# A nanobody on the helices of an anti-sigma factor antagonist

An isoleucine on one of the target's helices lay where the nanobody's first and third binding loops met. Around it ran a mostly nonpolar surface, edged by charged side chains. The target was an anti-sigma factor antagonist from Planctomycetota, possibly a single domain of the protein.

Target sequence: MVVLELSGDIDLHRSVDLRSSLLETLGEQPAVTVINMREVGFMDSSGLATLVEAMQLSRRYGGQLKLVGISRRVRSIFEISRLDKIFQIYDNEAEALSG

Starting nanobody: QVKLEESGGGLVQAGRSLRLSCAASEHLSSLFLMGWFRQAPGKERESVAVIVLFIDIISYADSVKGRFTISRDNAKKTLYLQMNSLKPEDTAVYYCAAVEDIRTLEYSWGQGTQVTVSS

In silico complex, binder last:
């Protein structure tokens, strides 16, 4: 199980570093990867694409990718795009791990 | 705001097919997402199919999965809904919708096109 902490607005520039971190982590094929987004205020399409790629890579090896602590603004983006239906989203790490 | 105009609705026998079109006033690449929604008499409007245009991620309602296919033609600024194996339960007004800007998340809606499926 691995936890990644994100902060700030996730735009195109920040998504490059995020993608690199995720690919490195998922290369180790953890059974559960938790992405803590409590300090993330906004996410654009490049950030969304990066998370979708990570979720797909995790599913390929039978792992789970879980998002925790998304803001109301980020949650609205996920809901309107229906991405909330394909991601596992929890309020905190304890809920994500107890499931 | 993007203007959306649906076409292709009509009366069709169960088991047959229809293809809906939605012409947009802007290039589809400038939009965050587009989708098809429907509203049957006495029911709330429901999502049928949504595409997040930047990443080409598509979501379908369970009731239409395997029968309906969303697609697009960027050159024609047009979104399509191919509806196969139509059932009387698919009878509804079908609306095209778009969200231009991920920052505001505001829907723009077409006027709707009626689809009626007879037994």
């Amino acid at each position: 199980m691995v936890v990644l902490e994100l902060s700030g607005d996730i735009d195109l520039h920040r998504s490059v570093d995020l993608r690199s971190s995720l690919l490195e982590t998922l290369g180790e094929q953890p059974a559960v990867t938790v992405i803590n987004m409590r300090e993330v205020g906004f996410m654009d399409s490049s950030g969304l694409a990066t998370l979708v790629e990570a979720m797909q890579l995790s599913r390929r090896y039978g792992g789970q990718l879980k998002l925790v602590g998304i803001s109301r603004r980020v949650r609205s983006i996920f809901e309107i795009s229906r991405l909330d239906k394909i991601f596992q989203i929890y309020d905190n790490e304890a809920e994500a791990l107890s499931g | 705001q993007v203007k959306l105009e649906e076409s292709g609705g009509g009366l069709v026998q169960a088991g047959r097919s229809l293809r809906l079109s939605c012409a947009a006033s802007e290039h589809l690449s400038s939009l965050f997402l587009m989708g098809w929604f429907r509203q049957a008499p006495g029911k709330e409007r429901e999502s049928v199919a949504v595409i997040v245009l930047f990443i080409d991620i598509i979501s379908y309602a369970d009731s239409v999965k395997g029968r309906f296919t969303i697609s697009r033609d960027n050159a024609k600024k047009t979104l399509y809904l191919q509806m196969n194996s139509l059932k009387p339960e698919d009878t509804a007004v079908y609306y095209c919708a778009a969200v231009e800007d991920i920052r505001t998340l505001e829907y723009s809606w077409g006027q709707g096109t009626q689809v009626t499926v007879s037994s």

All structures, and every gain or loss in binding, were computed rather than measured. Each mutant was made from the working design, the best so far, and compared with it. Swaps always refer to the binder, and numbering is sequential along each chain, not by an antibody scheme.

## The helical face and its margins

Binding under F32D, L33I and V50I was predicted to improve. In CDR1, F32 had rested on the target's L48 and S81, whereas D32 only grazed its S45. I33 kept contact with the target's I80 and S81, and I50 with its R82. Binder F54, I55 and I102 newly reached the target's L48, V52 and S45, respectively. Removing the ring may have let these neighbours settle closer, though no swap was tested alone. All three were kept.

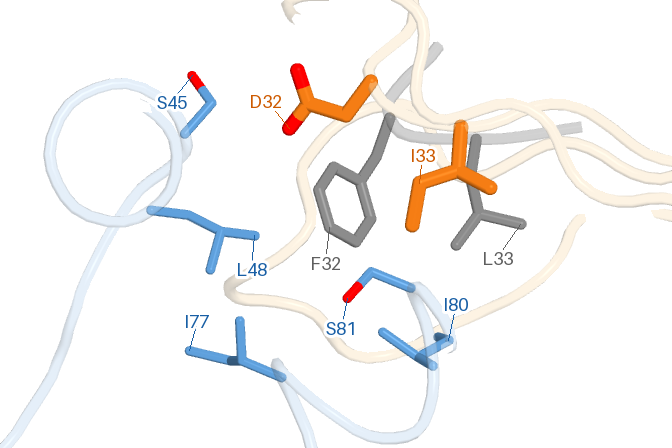
F32D and L33I near the target's S45, L48, I80 and S81, with old side chains gray, new ones orange and target residues blue. Dashes in these pictures mark polar contacts in a single prediction; the description keeps to bonds found in a majority of the models.

With S29G, F54D and I57F, the binder's expected affinity fell sharply. In CDR2, F54 had covered the target's S45, L48 and A49, but D54 offered only a hydrogen bond to S45. F57 added the target's I86 to the existing L83 contact, and position 29 had no steady partner in either form. The likeliest cost was placing a charge where a ring had covered nonpolar surface.

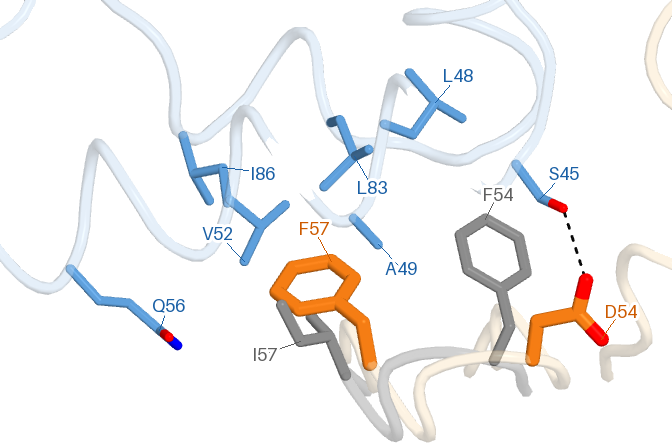
I57F and F54D beside the target's S45, L48, A49, L83 and I86.

The computed effect of F54Y, R103N and E106P was a steep drop in target engagement. Previously, F54 had lain on its helical patch, R103 had met the target's D44, and E106 had brushed its I80. The mutant could not be placed reliably on the target, so contacts offered no explanation.

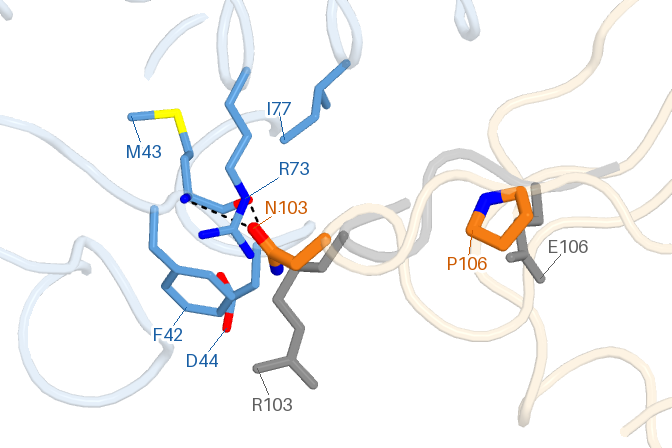
R103N and E106P with the target's F42, D44, R73 and I77.

For the mutant carrying I33V, F54I and L105A, the predicted verdict was a weaker binder. V33 lost the target's I80, I54 held only its S45, and A105 in CDR3 exchanged its I77 for I80. Each swap shrank a hydrophobic side chain, probably leaving a looser fit despite a few new contacts nearby.

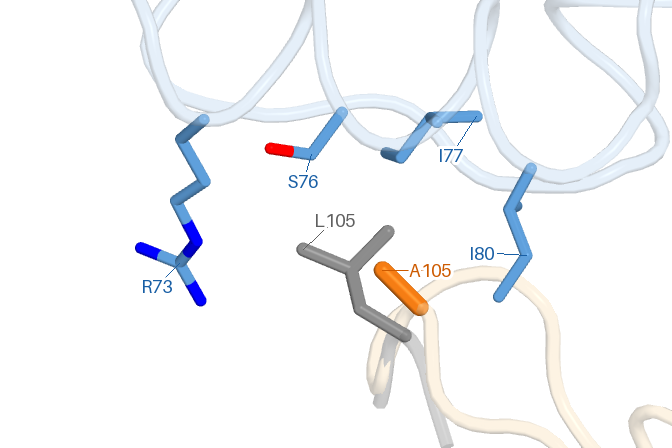
L105A opposite the target's S76, I77 and I80.

Introduced into the working design, D32T and I57V produced a large modelled loss of binding. D32 had skimmed the target's S45, and I57 had leaned on its L83. No dependable arrangement of the complex emerged, leaving it unclear why such modest changes cost so much.

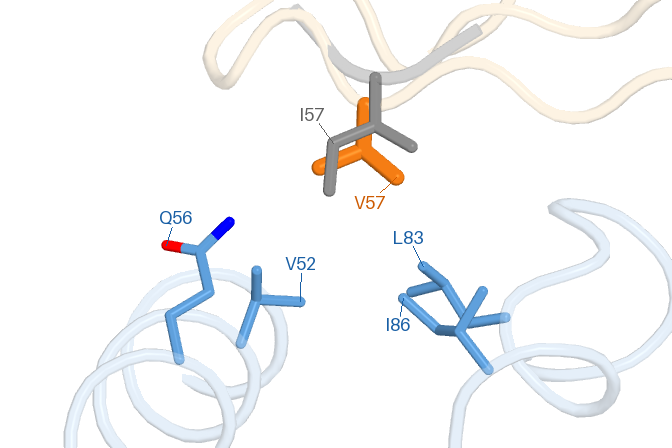
I57V near the target's V52, L83 and I86.

## The charged rim and the neighbouring helices

Binding under S59D and R103Y was predicted to strengthen. S59 had hardly reached the target's R82, whereas D59 formed salt bridges with both R82 and K85. Position 103 moved from the target's D44 onto its F42, while Y107 lost a hydrogen bond to the target backbone at I80. An acid between two bases and a ring against a ring were both plausible gains. The pair entered the working design.

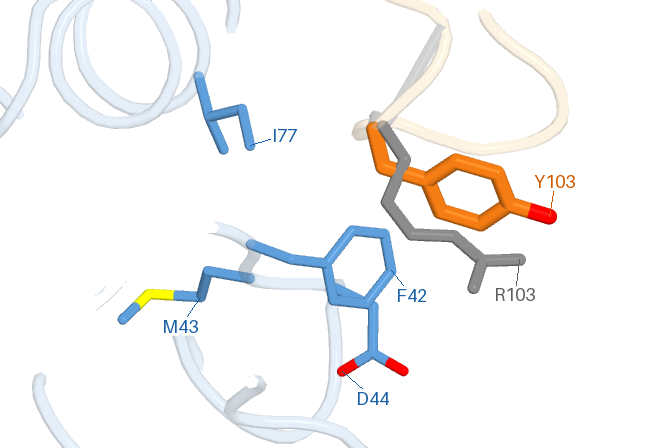
R103Y beside the target's F42, M43 and D44.

When the binder carried D32E and I55T, its expected affinity fell. The longer E32 made a hydrogen bond to the target's S45, which D32 had only brushed. T55 retained the target's A49 and V52 but lost L83. The new bond apparently did not offset a smaller, more polar residue in a hydrophobic spot.

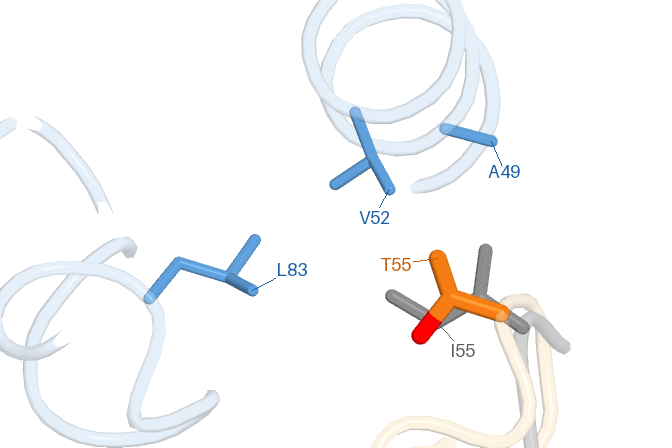
I55T against the target's A49, V52 and L83.

The computed effect of I57F, V99I and D101N was improved engagement. I57 had only skimmed the target's V52, L83 and I86, whereas F57 sat firmly against R82, L83 and I86. I99 stayed on the target's I80, which L105 now also reached, and position 101 remained without a steady partner. Fuller packing by the ring was a plausible cause, suggesting that I57F had not driven the earlier loss alongside S29G and F54D. All three swaps were carried forward.

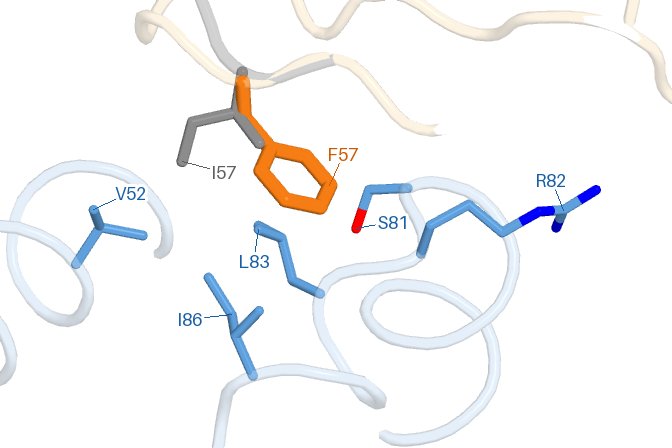
I57F with the target's R82, L83 and I86.

## CDR3 and the adjoining target loop

For F57E, I102M and Y103D, the predicted verdict was a much poorer binder. E57 kept only the target's L83. I102 had fitted against the target's D44, S45, I77 and I80, but M102 made just glancing contacts. Y103 had lain on the target's F42 and D44, its backbone hydrogen-bonded to R73; D103 merely grazed F42 and R73. Acids and a flexible methionine seemed poor substitutes for these firmer nonpolar shapes.

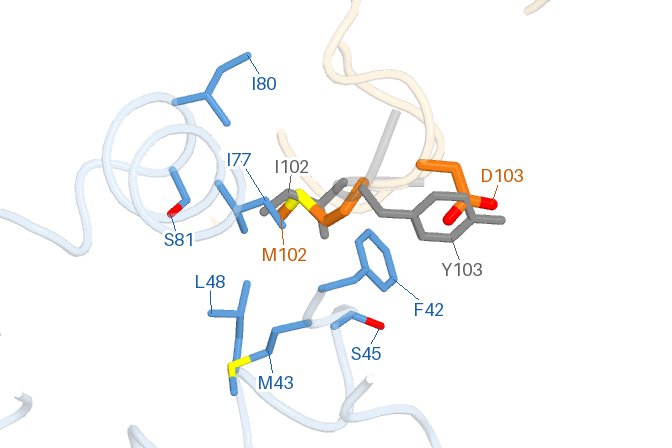
I102M and Y103D among the target's F42, M43, S45, I77 and I80.

Placed in the working design, I99T and Y103W produced a modelled loss of binding. T99 no longer held the target's I80. W103 preserved the contact with the target's F42 and the backbone bond to R73, but gave up D44. Either lost contact could have mattered, and the larger ring found no new partner.

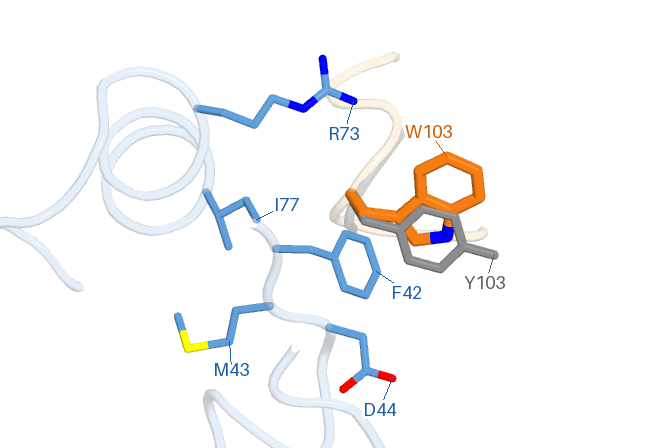
Y103W beside the target's F42, D44 and R73.

Binding under I55T, I102V and L105F was predicted to be severely impaired. T55 held only the target's V52, and V102 kept its I77 and I80 but lost D44 and S45. F105 met the same residues as leucine had. Binder I33, V52 and F57 also shed contacts, suggesting that the disturbance spread across the interface.

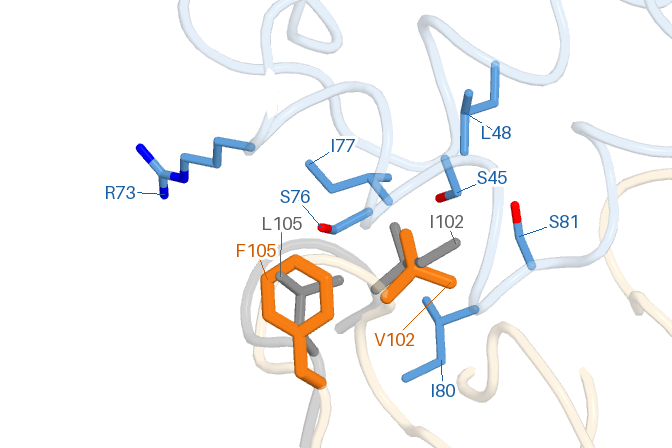
I102V and L105F with the target's S45, S76, I77 and I80.

## CDR2 and the small residues of the helix

With F54M and I55K, the binder's expected affinity dropped steeply. M54 slid toward the target's S46, keeping A49 but leaving S45 and L48. K55 retained the target's A49 and lost its V52 and L83. Two flexible chains, one charged, probably filled this nonpolar surface less well than a ring and a branched residue.

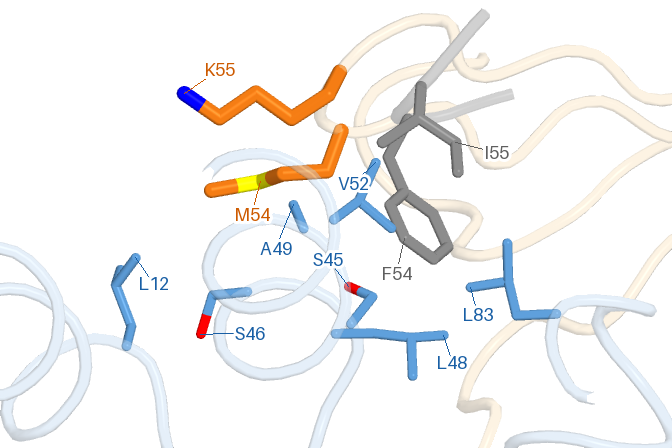
F54M and I55K near the target's S45, S46, L48, A49, V52 and L83.

The computed effect of D32S and F54W was greatly reduced engagement. S32 lost the light touch on the target's S45, while W54 met S45, L48 and A49 just as phenylalanine had. These small differences did not account for so large a loss.

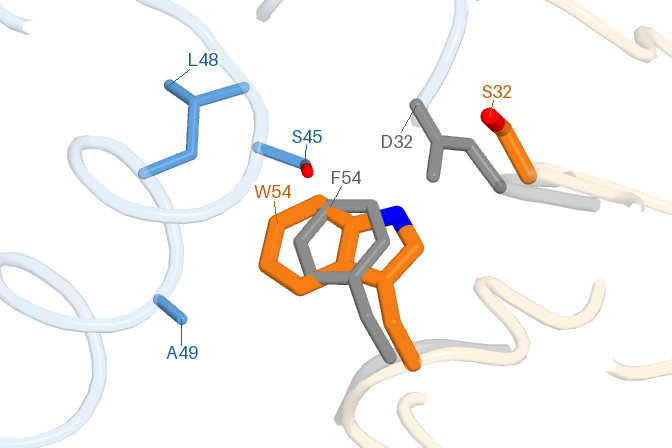
F54W and D32S by the target's S45, L48 and A49.

For V52I, F54Y and Y107G, the predicted verdict was a far weaker binder. The original residues had rested, respectively, on the target's S81, its S45–A49 patch and its I80. No trustworthy model of the complex resulted. Both mutants containing F54Y had ended this way, which cast suspicion on the added hydroxyl without isolating it.

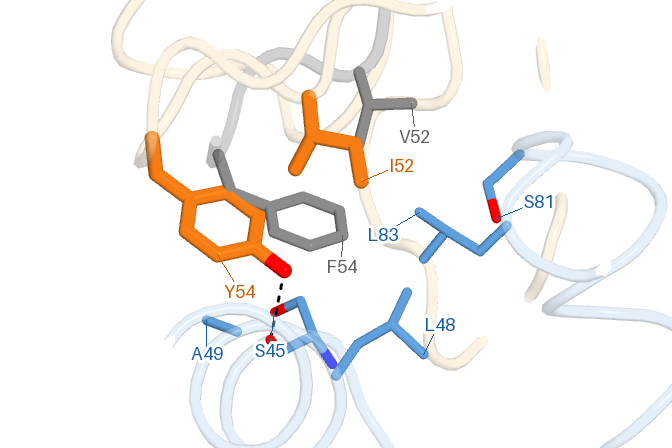
F54Y and V52I near the target's S45, L48, A49 and S81.

Added to the working design, F54H and I55V produced a modelled decline in binding. H54 gave up the target's L48 and A49 and scarcely reached S45. V55 kept the target's A49 and V52 but fell short of L83. Both positions appeared to need their full nonpolar bulk.

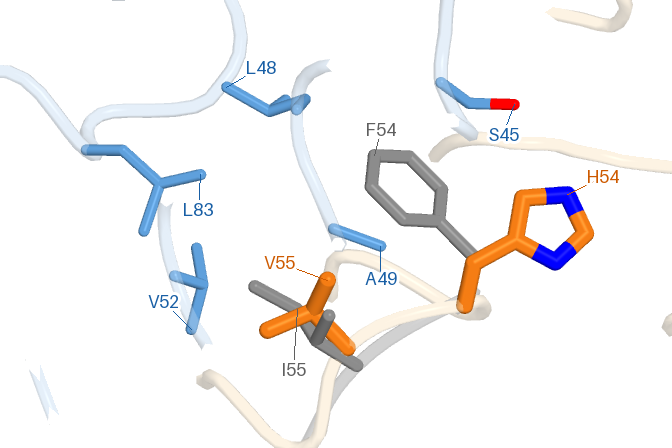
I55V and F54H opposite the target's S45, L48, A49, V52 and L83.

## The basic residues at the edges

Binding under F54E, D59S and Y103R was predicted to weaken greatly. E54 made hydrogen bonds to the target's S45 and the backbone of S46, but abandoned L48 and A49. S59 still touched the target's R82, without either salt bridge. R103 kept the target's F42 and the backbone bond to R73, yet brought a like charge close to that arginine. Lost packing and poorer charge pairing probably both contributed.

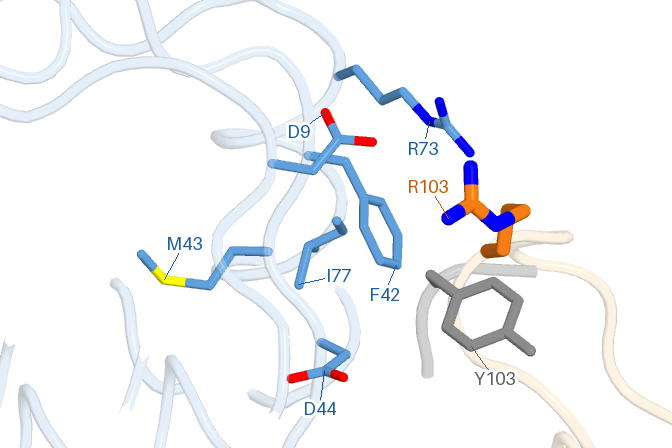
Y103R with the target's F42, D44 and R73.

When the binder carried D59P, Y103R and L105F, its expected affinity fell heavily. P59 rested on the target's R82 but could form no salt bridges. R103 lay against the target's F42 and D44 without the backbone bond to R73, and F105 shifted from the target's I80 toward R73. Removing the acid was a likely cost, though the other swaps may have added to it.

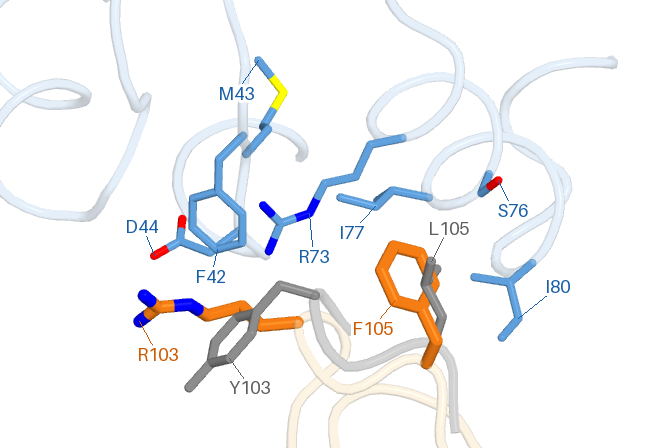
L105F and Y103R among the target's F42, D44, R73, I77 and I80.

## The interface as a whole

The best design carried F32D, L33I, V50I, I57F, S59D, V99I, D101N and R103Y. It was predicted to bind far better than the starting nanobody, with a confidently modelled interface.

Final nanobody: QVKLEESGGGLVQAGRSLRLSCAASEHLSSLDIMGWFRQAPGKERESVAIIVLFIDFIDYADSVKGRFTISRDNAKKTLYLQMNSLKPEDTAVYYCAAIENIYTLEYSWGQGTQVTVSS

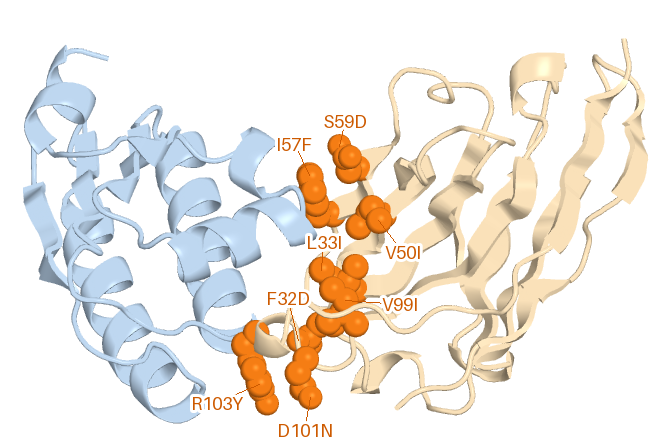
The whole final complex, with the target pale blue, the binder pale orange and side chains that differ from the start as orange spheres.

The predictions favored a close-fitting hydrophobic centre. The target's I80 was surrounded by binder I33, I99, I102, L105 and Y107. In CDR2, the preferred residues were phenylalanine at 54 over the target's S45, L48 and A49, isoleucine at 55 reaching its L83, and phenylalanine at 57 against its R82, L83 and I86.

At the edges, they favored aspartate at 59 to pair with the target's R82 and K85, and tyrosine at 103 on its F42. Aspartate at 32 was also preferred, for reasons its slight contact did not reveal.

They disfavored shrinking the central side chains, placing charged or polar groups at 54, 55 or 57, and removing the acid at 59. Every mutant that replaced F54 fared worse, even with another ring, and new hydrogen bonds to the target's S45 never made up for lost packing. Because swaps always came in groups, these preferences remained inferences from recurring patterns.